Mutating a nanobody against ComFB

The target is the competence protein ComFB from Arcobacteraceae: MNVIEQLEKLLKTEVLIQVNEEIKVIEKFLLKQKDSEDLKVELDYMLDVKKYYEQVLLHIDKKILSEEDAVKILQDLEDMRDDEDDI

The starting nanobody, numbered sequentially like the target: QVKLEESGGGLVQAGGSLRLSCAASGSLSGLIKVGWFRQAPGKEREFVADIETIVGDTYYADSVKGRFTIYRDNYKNTVYLQMNSLKPEDTAVYYCNAKSAYRRKHYWGQGTQVTVSS

Structure prediction before any mutation:
């Protein structure tokens, strides 16, 4: 599996699932704490993360994501895994 | 870790132009957005402009629309802010900011001074 295919699989089967679950958790807390600035900032951040990975998938679909960019994104995702003590 | 270095600040007359550069120590592709904030003495830091790294969409504060242009170099890890029709109210320290997709991190540069005299 080439780097583009590895990245696509990782994004679809793991990363976006985890991002979406985290967004759901934050939104649930905001229902109870609707004025929390910290939760609003965190939600905005995670929505940007979701949008970024969706844009990466879009560029993979259009066959315009470079192999160089795919390598860097995949490396960053793998580095996150190595440093992870929690989510 | 991403290190950001700003350059291009200086003193310019009102109506003049400057171009700021933000050089990243690593690839821009791992960043969601790269952009600029500014802070004048006695004021809070405010958003100026940013660019999304994958699709290249740009966003501007209302106060700079039509005067400032943000863009990236295709072959360098550098984002530029072209500032035209400068006004004394644009006087501030300009900070490069990058938002990372992993570890929920923001990276900030050291800042570059822009002074617009009347």
């Amino acid at each position: 599996m080439n780097v583009i295919e590895q990245l696509e699989k990782l994004l679809k089967t793991e990363v976006l699932i985890q991002v979406n679950e985290e967004i759901k958790v934050i939104e649930k807390f905001l229902l109870k704490q609707k004025d929390s600035e910290d939760l609003k900032v965190e939600l905005d951040y995670m929505l940007d993360v979701k949008k970024y990975y969706e844009q990466v998938l879009l560029h993979i679909d259009k066959k315009i994501l470079s192999e160089e960019d795919a390598v860097k994104i995949l490396q960053d995702l793998e580095d996150m895994r190595d440093d992870e003590d929690d989510i | 870790q991403v290190k950001l270095e700003e350059s291009g600040g200086g003193l310019v007359q009102a109506g003049g132009s400057l171009r700021l550069s933000c050089a990243a120590s690593g690839s821009l592709s791992g960043l969601i957005k790269v952009g600029w904030f500014r802070q004048a003495p006695g004021k809070e830091r405010e958003f100026v402009a940013d660019i999304e790294t994958i699709v290249g969409d740009t966003y501007y504060a209302d106060s700079v629309k039509g005067r400032f242009t943000i863009y990236r170099d295709n072959y360098k890890n550098t984002v530029y802010l072209q500032m035209n029709s400068l006004k004394p109210e644009d006087t501030a320290v300009y900070y490069c900011n990058a938002k990372s997709a992993y570890r929920r991190k923001h990276y900030w540069g050291q800042g570059t001074q822009v002074t617009v005299s009347s």

All structures and binding effects here are predictions from evaluating modelled interfaces, not measurements.

What happens when the starting nanobody takes I32L, I54L, A101P and R104G together? Result: computed binding goes down, so the start remains the working design. L32 and P101 both reach the target's Y45, but L54 loses the target's H59. G104 trades salt bridges to the target's E22 and E42, and packing on Y45 and M46, for a backbone hydrogen bond to Y45. The binder's K99 also loses its salt bridge to D48. The lost charge pairs may matter, though no mutation is isolated.

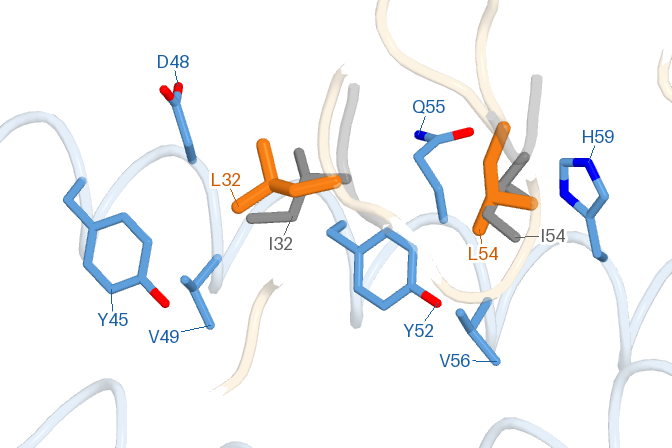
I54L and I32L near the target's Y52, H59 and D48, with old side chains gray, new ones orange and target residues blue. Dashes in these pictures mark polar contacts in a single prediction; the text goes by what most predictions agree on, which may be fewer bonds.

What does G30T do in CDR1? Result: the modelled interaction gets stronger, and this variant becomes the working design. Glycine only grazes the target's Y52 and D76, whereas threonine rests against K72, I73 and D76. A small, partly polar side chain plausibly fills spare room on this mixed surface, outweighing the contact that the binder's R103 loses with the target's D83.

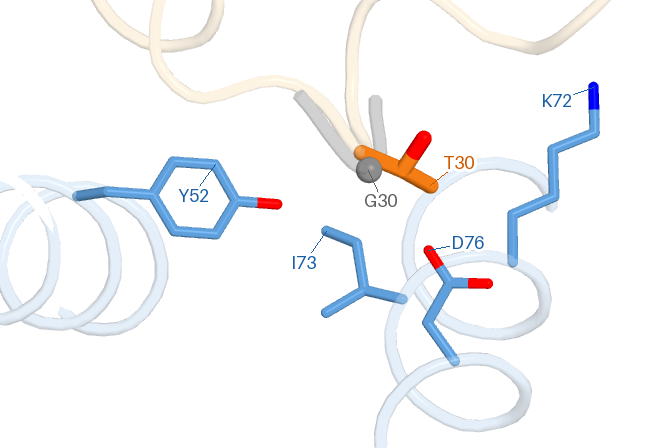
G30T beside the target's Y52, K72, I73 and D76.

And R103S, in CDR3? Result: computed binding drops, and the mutation is discarded. Neither arginine nor serine holds a steady target contact here. A hydrogen bond from the binder's Y59 to the target's K51 disappears elsewhere, but the contacts offer no clear explanation.

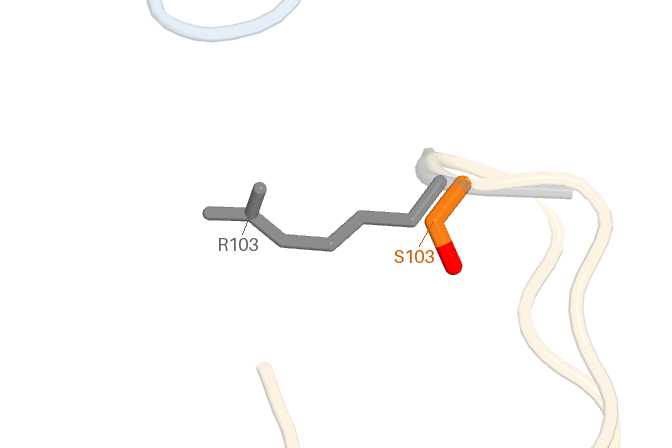
R103S, with no target residue near enough to draw.

How does the working design respond to T30V, K33E, Y59M and K99L? Result: the modelled interaction gets much weaker. V30 keeps threonine's contacts, but M59 cannot hydrogen bond to the target's K51, and both lysine salt bridges to the target's D48 are gone. Removing two positive charges and adding a negative one near that aspartate is a likely cause.

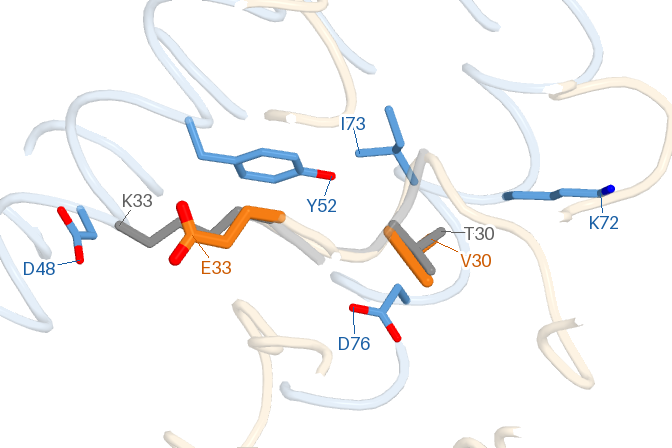
T30V and K33E with the target's D48, K72, I73 and D76.

Does it matter if CDR3 takes R104K? Result: computed binding is about the same, and the working design keeps arginine. Lysine forms the same salt bridge to the target's E22 and lies against Y45 and M46 too. Either long, positive side chain seems to serve.

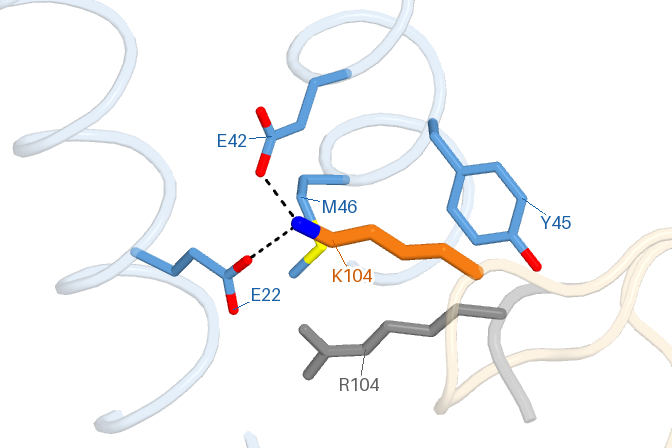
R104K among the target's E22, E42, Y45 and M46.

What about S27G, V55I, Y59R and Y102F? Result: this set weakens the modelled interaction. G27 almost lets go of the target's K72, I55 still meets Q55, and R59 loses the hydrogen bond to K51. F102 lies against the target's D76, D79 and M80 but lacks the hydroxyl for tyrosine's hydrogen bond to D83. Several small losses may add up.

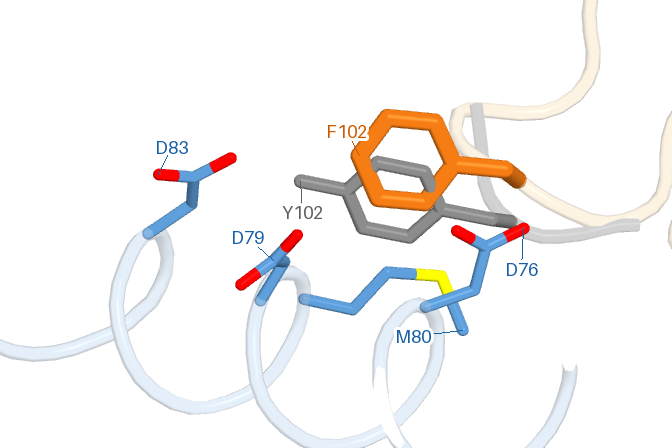
Y102F with the target's D76, D79, M80 and D83.

Where do I32T, Y59F, S100Y and A101S lead? Result: computed binding falls sharply, and no reliable bound arrangement emerges. In the working design, I32 and A101 sit against the target's V49, Y52 and Y53 between them. Polar replacements may suit that hydrophobic patch poorly, but there are no trustworthy new contacts to check.

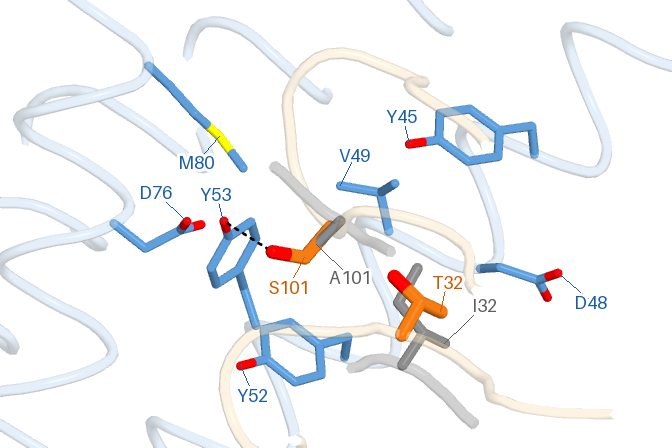
A101S and I32T near the target's V49, Y52 and Y53.

Suppose the mutations are I32E, S100V, A101E and Y102N? Result: the modelled interaction is far weaker, with the nanobody's placement uncertain. Glutamates at 32 and 101 would bring charge to the same hydrophobic patch, one of them near the target's negative D48. Burying unpaired charge is generally costly, which could account for the decline.

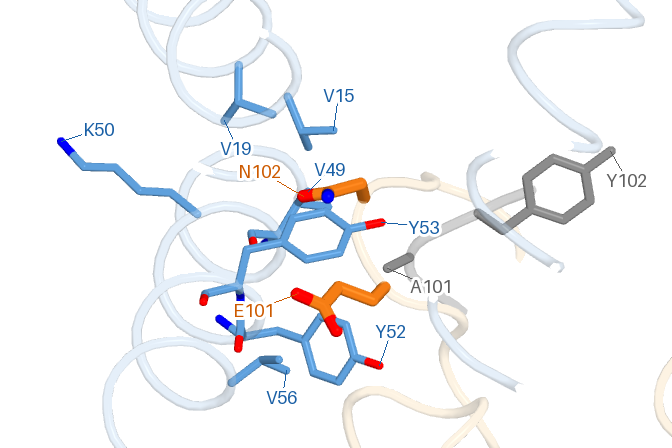
A101E and Y102N, laid onto the earlier design's pose, with target residues including V49, Y52 and Y53.

What follows from V55Y, K99L, A101W and Y102N? Result: computed binding goes down a long way. Y55 extends to the target's L58 and H59, and W101 reaches a broad set that includes V15, V19, L77 and M80. However, L99 gives up the salt bridge to D48, and N102 hardly reaches D76 or M80. More contact need not mean a better fit, and the large indole may disturb the loop.

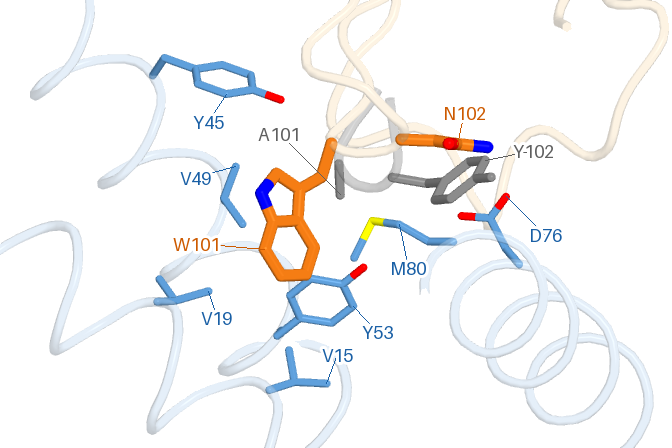
A101W and Y102N with the target's V15, V19, Y53, D76 and M80.

How do I32L, K33P, E52R and V55S fare? Result: a large fall in computed binding, with no dependable model of the complex. Proline cannot replace K33's salt bridge to the target's D48, and arginine puts a positive charge where the binder's E52 paired with the target's K51. Either could be disruptive.

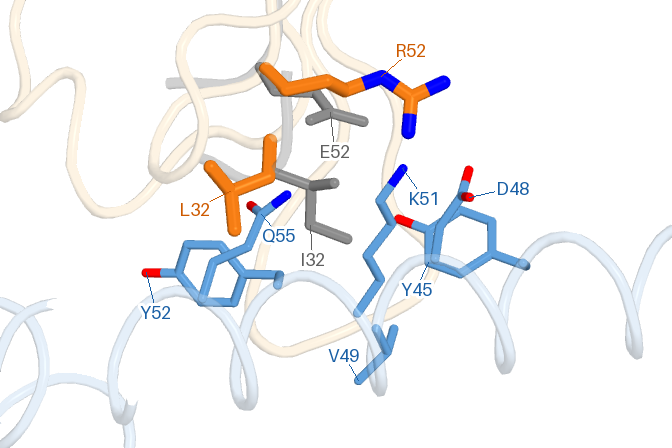
I32L and E52R, laid onto the earlier design's pose, near the target's D48, K51, Y52 and Q55.

What does S27W do by itself in CDR1? Result: the modelled interaction is essentially unchanged, so serine stays. Tryptophan keeps the contact with the target's K72, adds E68 and hydrogen bonds to D69. This charged surface apparently accepts a large ring without rewarding it.

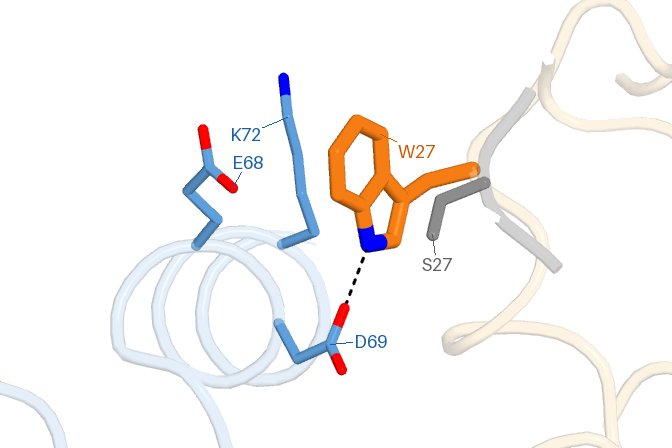
S27W beside the target's E68, D69 and K72.

And the combination S27D, S29Y, I32S and K99L? Result: computed binding is much lower, and the model settles on no convincing placement. The mutations remove I32's hydrophobic bulk, K99's charge opposite the target's D48, and the serine that hydrogen bonds to the target's D69. Their separate costs cannot be told apart.

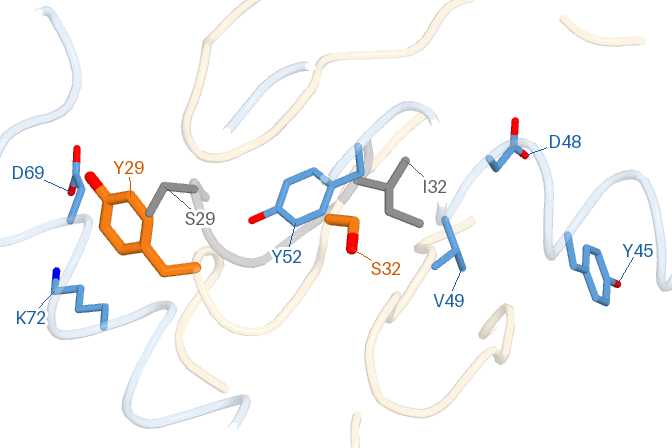
S29Y and I32S with the target's D48, V49, Y52 and D69.

What comes of K105M in CDR3? Result: computed binding holds roughly level, and lysine is retained. The backbone hydrogen bond from position 105 to the target's Y45 goes, but the backbones of A101 and R104 now bond to that tyrosine, perhaps compensating. The binder's Y59 also loses its bond to the target's K51, so that bond seems dispensable.

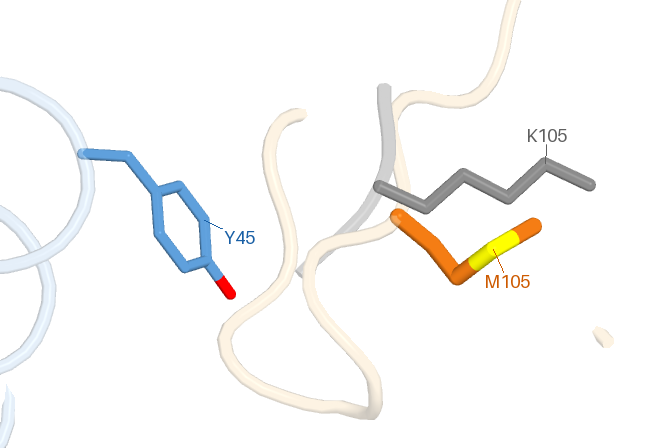
K105M next to the target's Y45.

What happens with S29L, S100D, A101P and Y102H? Result: computed binding goes up, and all four enter the working design. L29 loses a hydrogen bond to the target's D69 but adds hydrophobic contact with I73, which T30 releases along with K72. H102 gives up D83, hydrogen bonds to the target's Y53 and D76, and nestles against L77 and M80. The binder's R103 gains a salt bridge to D76, possibly offsetting D100's like charge nearby. P101 stays on the target's Y52 and may stiffen the loop. Histidine's polar ring looks well matched to its surroundings, but the credit belongs to the group.

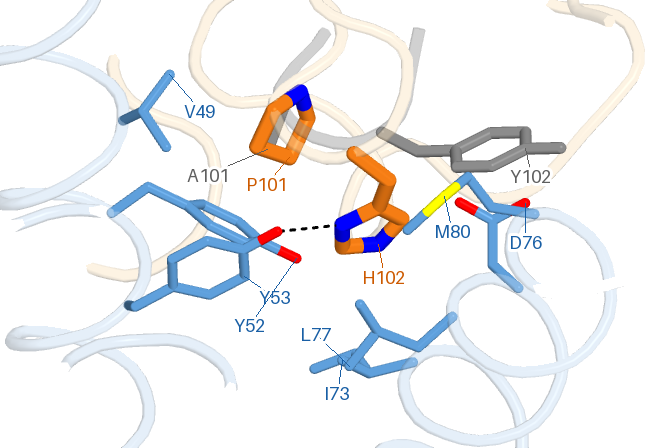
Y102H and A101P with the target's Y52, Y53, D76, L77 and M80.

From here, what do S27G, D100Q, P101E and R104Q do? Result: the modelled interaction weakens greatly, leaving the binding geometry in doubt. Glutamate again lands at 101, by the target's Y52, and neutral Q104 cannot form a salt bridge with the target's E22. Both are plausible liabilities.

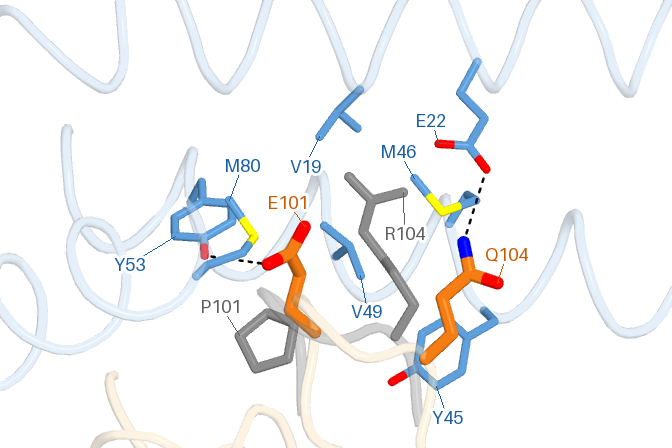
P101E and R104Q near the target's E22, Y45, M46 and Y53.

How about T30I, I54L, D100Y and K105F? Result: down goes computed binding, by a wide margin. I30 regains the target's K72 and Y100 removes the like charge near D76, but F105 has no lasting contact. L54 again misses the target's H59, as now does the binder's V55. The binder's E52 loses its bond to Q55, and H102 leaves L77. Both CDR2 and CDR3 seem less well seated.

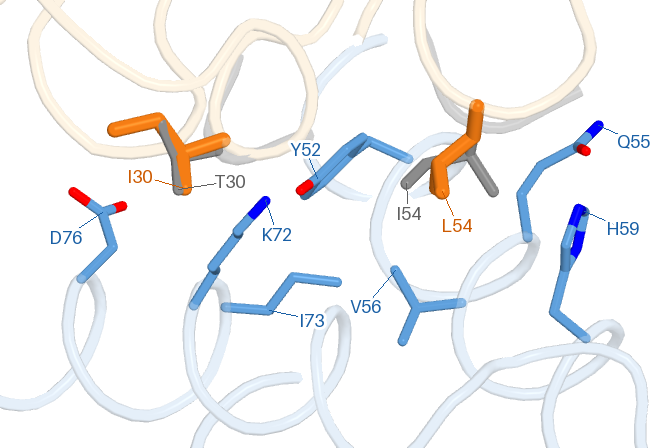
I54L and T30I with the target's Y52, Q55, H59, K72 and D76.

What is the effect of E52R, I54L, H102W and R104G? Result: the modelled interaction becomes much weaker, and no bound arrangement is credible. The binder would lose its charge pairs with the target's K51 and E22, while tryptophan may be too large for histidine's place between Y53 and D76.

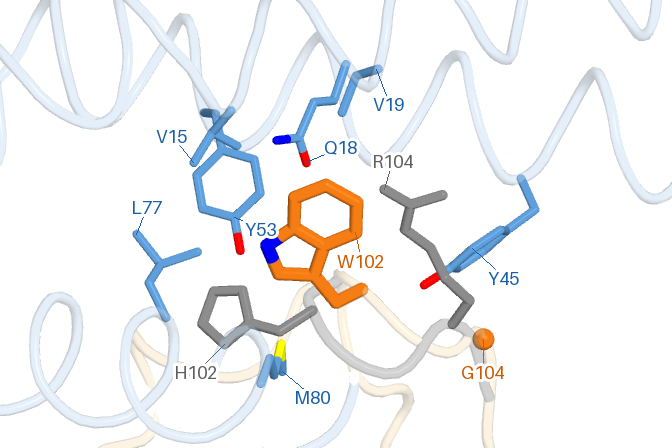
H102W and R104G with the target's Y45, Y53, L77 and M80.

And what of L29F, E52D, V55D and P101A? Result: computed binding declines steeply. F29 and A101 keep their predecessors' contacts. The binder's D52, D55 and D57 all form salt bridges to the target's K51, but the shorter D52 misses the hydrogen bond to Q55, and position 55 loses H59. Three carboxylates crowding one lysine may repel one another.

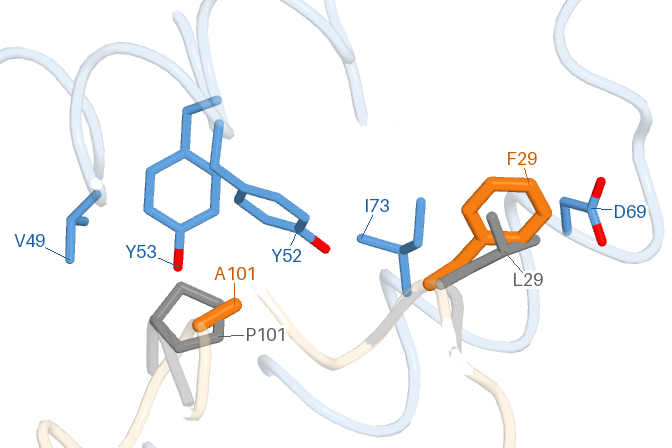
L29F and P101A near the target's Y52, D69 and I73.

The best design overall carries G30T, S29L, S100D, A101P and Y102H. Its computed binding is far above that of the start, and its interface is predicted with confidence.

Its sequence is: QVKLEESGGGLVQAGGSLRLSCAASGSLLTLIKVGWFRQAPGKEREFVADIETIVGDTYYADSVKGRFTIYRDNYKNTVYLQMNSLKPEDTAVYYCNAKDPHRRKHYWGQGTQVTVSS

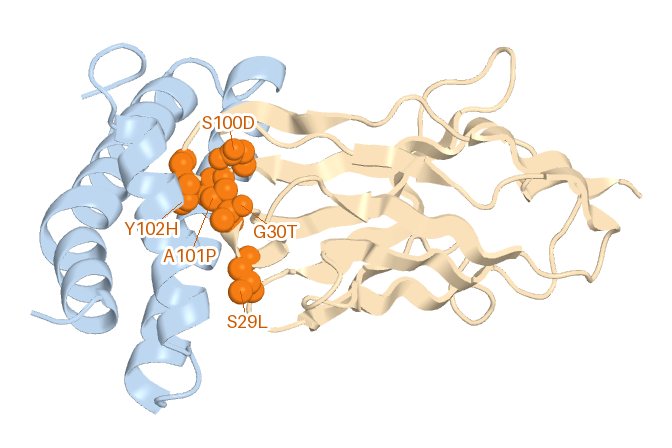
The final complex, with the target pale blue, the binder pale orange and side chains that differ from the start as orange spheres.

So what does this helical face of ComFB want? The predictions favor hydrophobic side chains at its centre: I32 against the target's V49 and Y52, I54 along Y52, V56 and H59, and a compact proline or alanine at 101. Toward the target's I73 and D76, they favor a small side chain such as threonine over glycine at 30. They also favor L29 and H102, in company with D100 and P101, with the histidine bonding to Y53 and D76.

Around that centre, the predictions favor complementary charges: the binder's K33 and K99 for the target's D48, E52 for K51 and Q55, and arginine or lysine at 104 for E22. Arginine is preferred to serine at 103, and the CDR3 backbone should keep hydrogen bonding to the target's Y45. Positions 27 and 105 appear more tolerant.

The predictions argue against polar or charged residues at 32 and 101, tryptophan at 101 or 102, leucine at 54, broken charge pairs and acids clustered around the target's K51. These cautions come from variants with several mutations, so they are less certain than the lessons from single ones.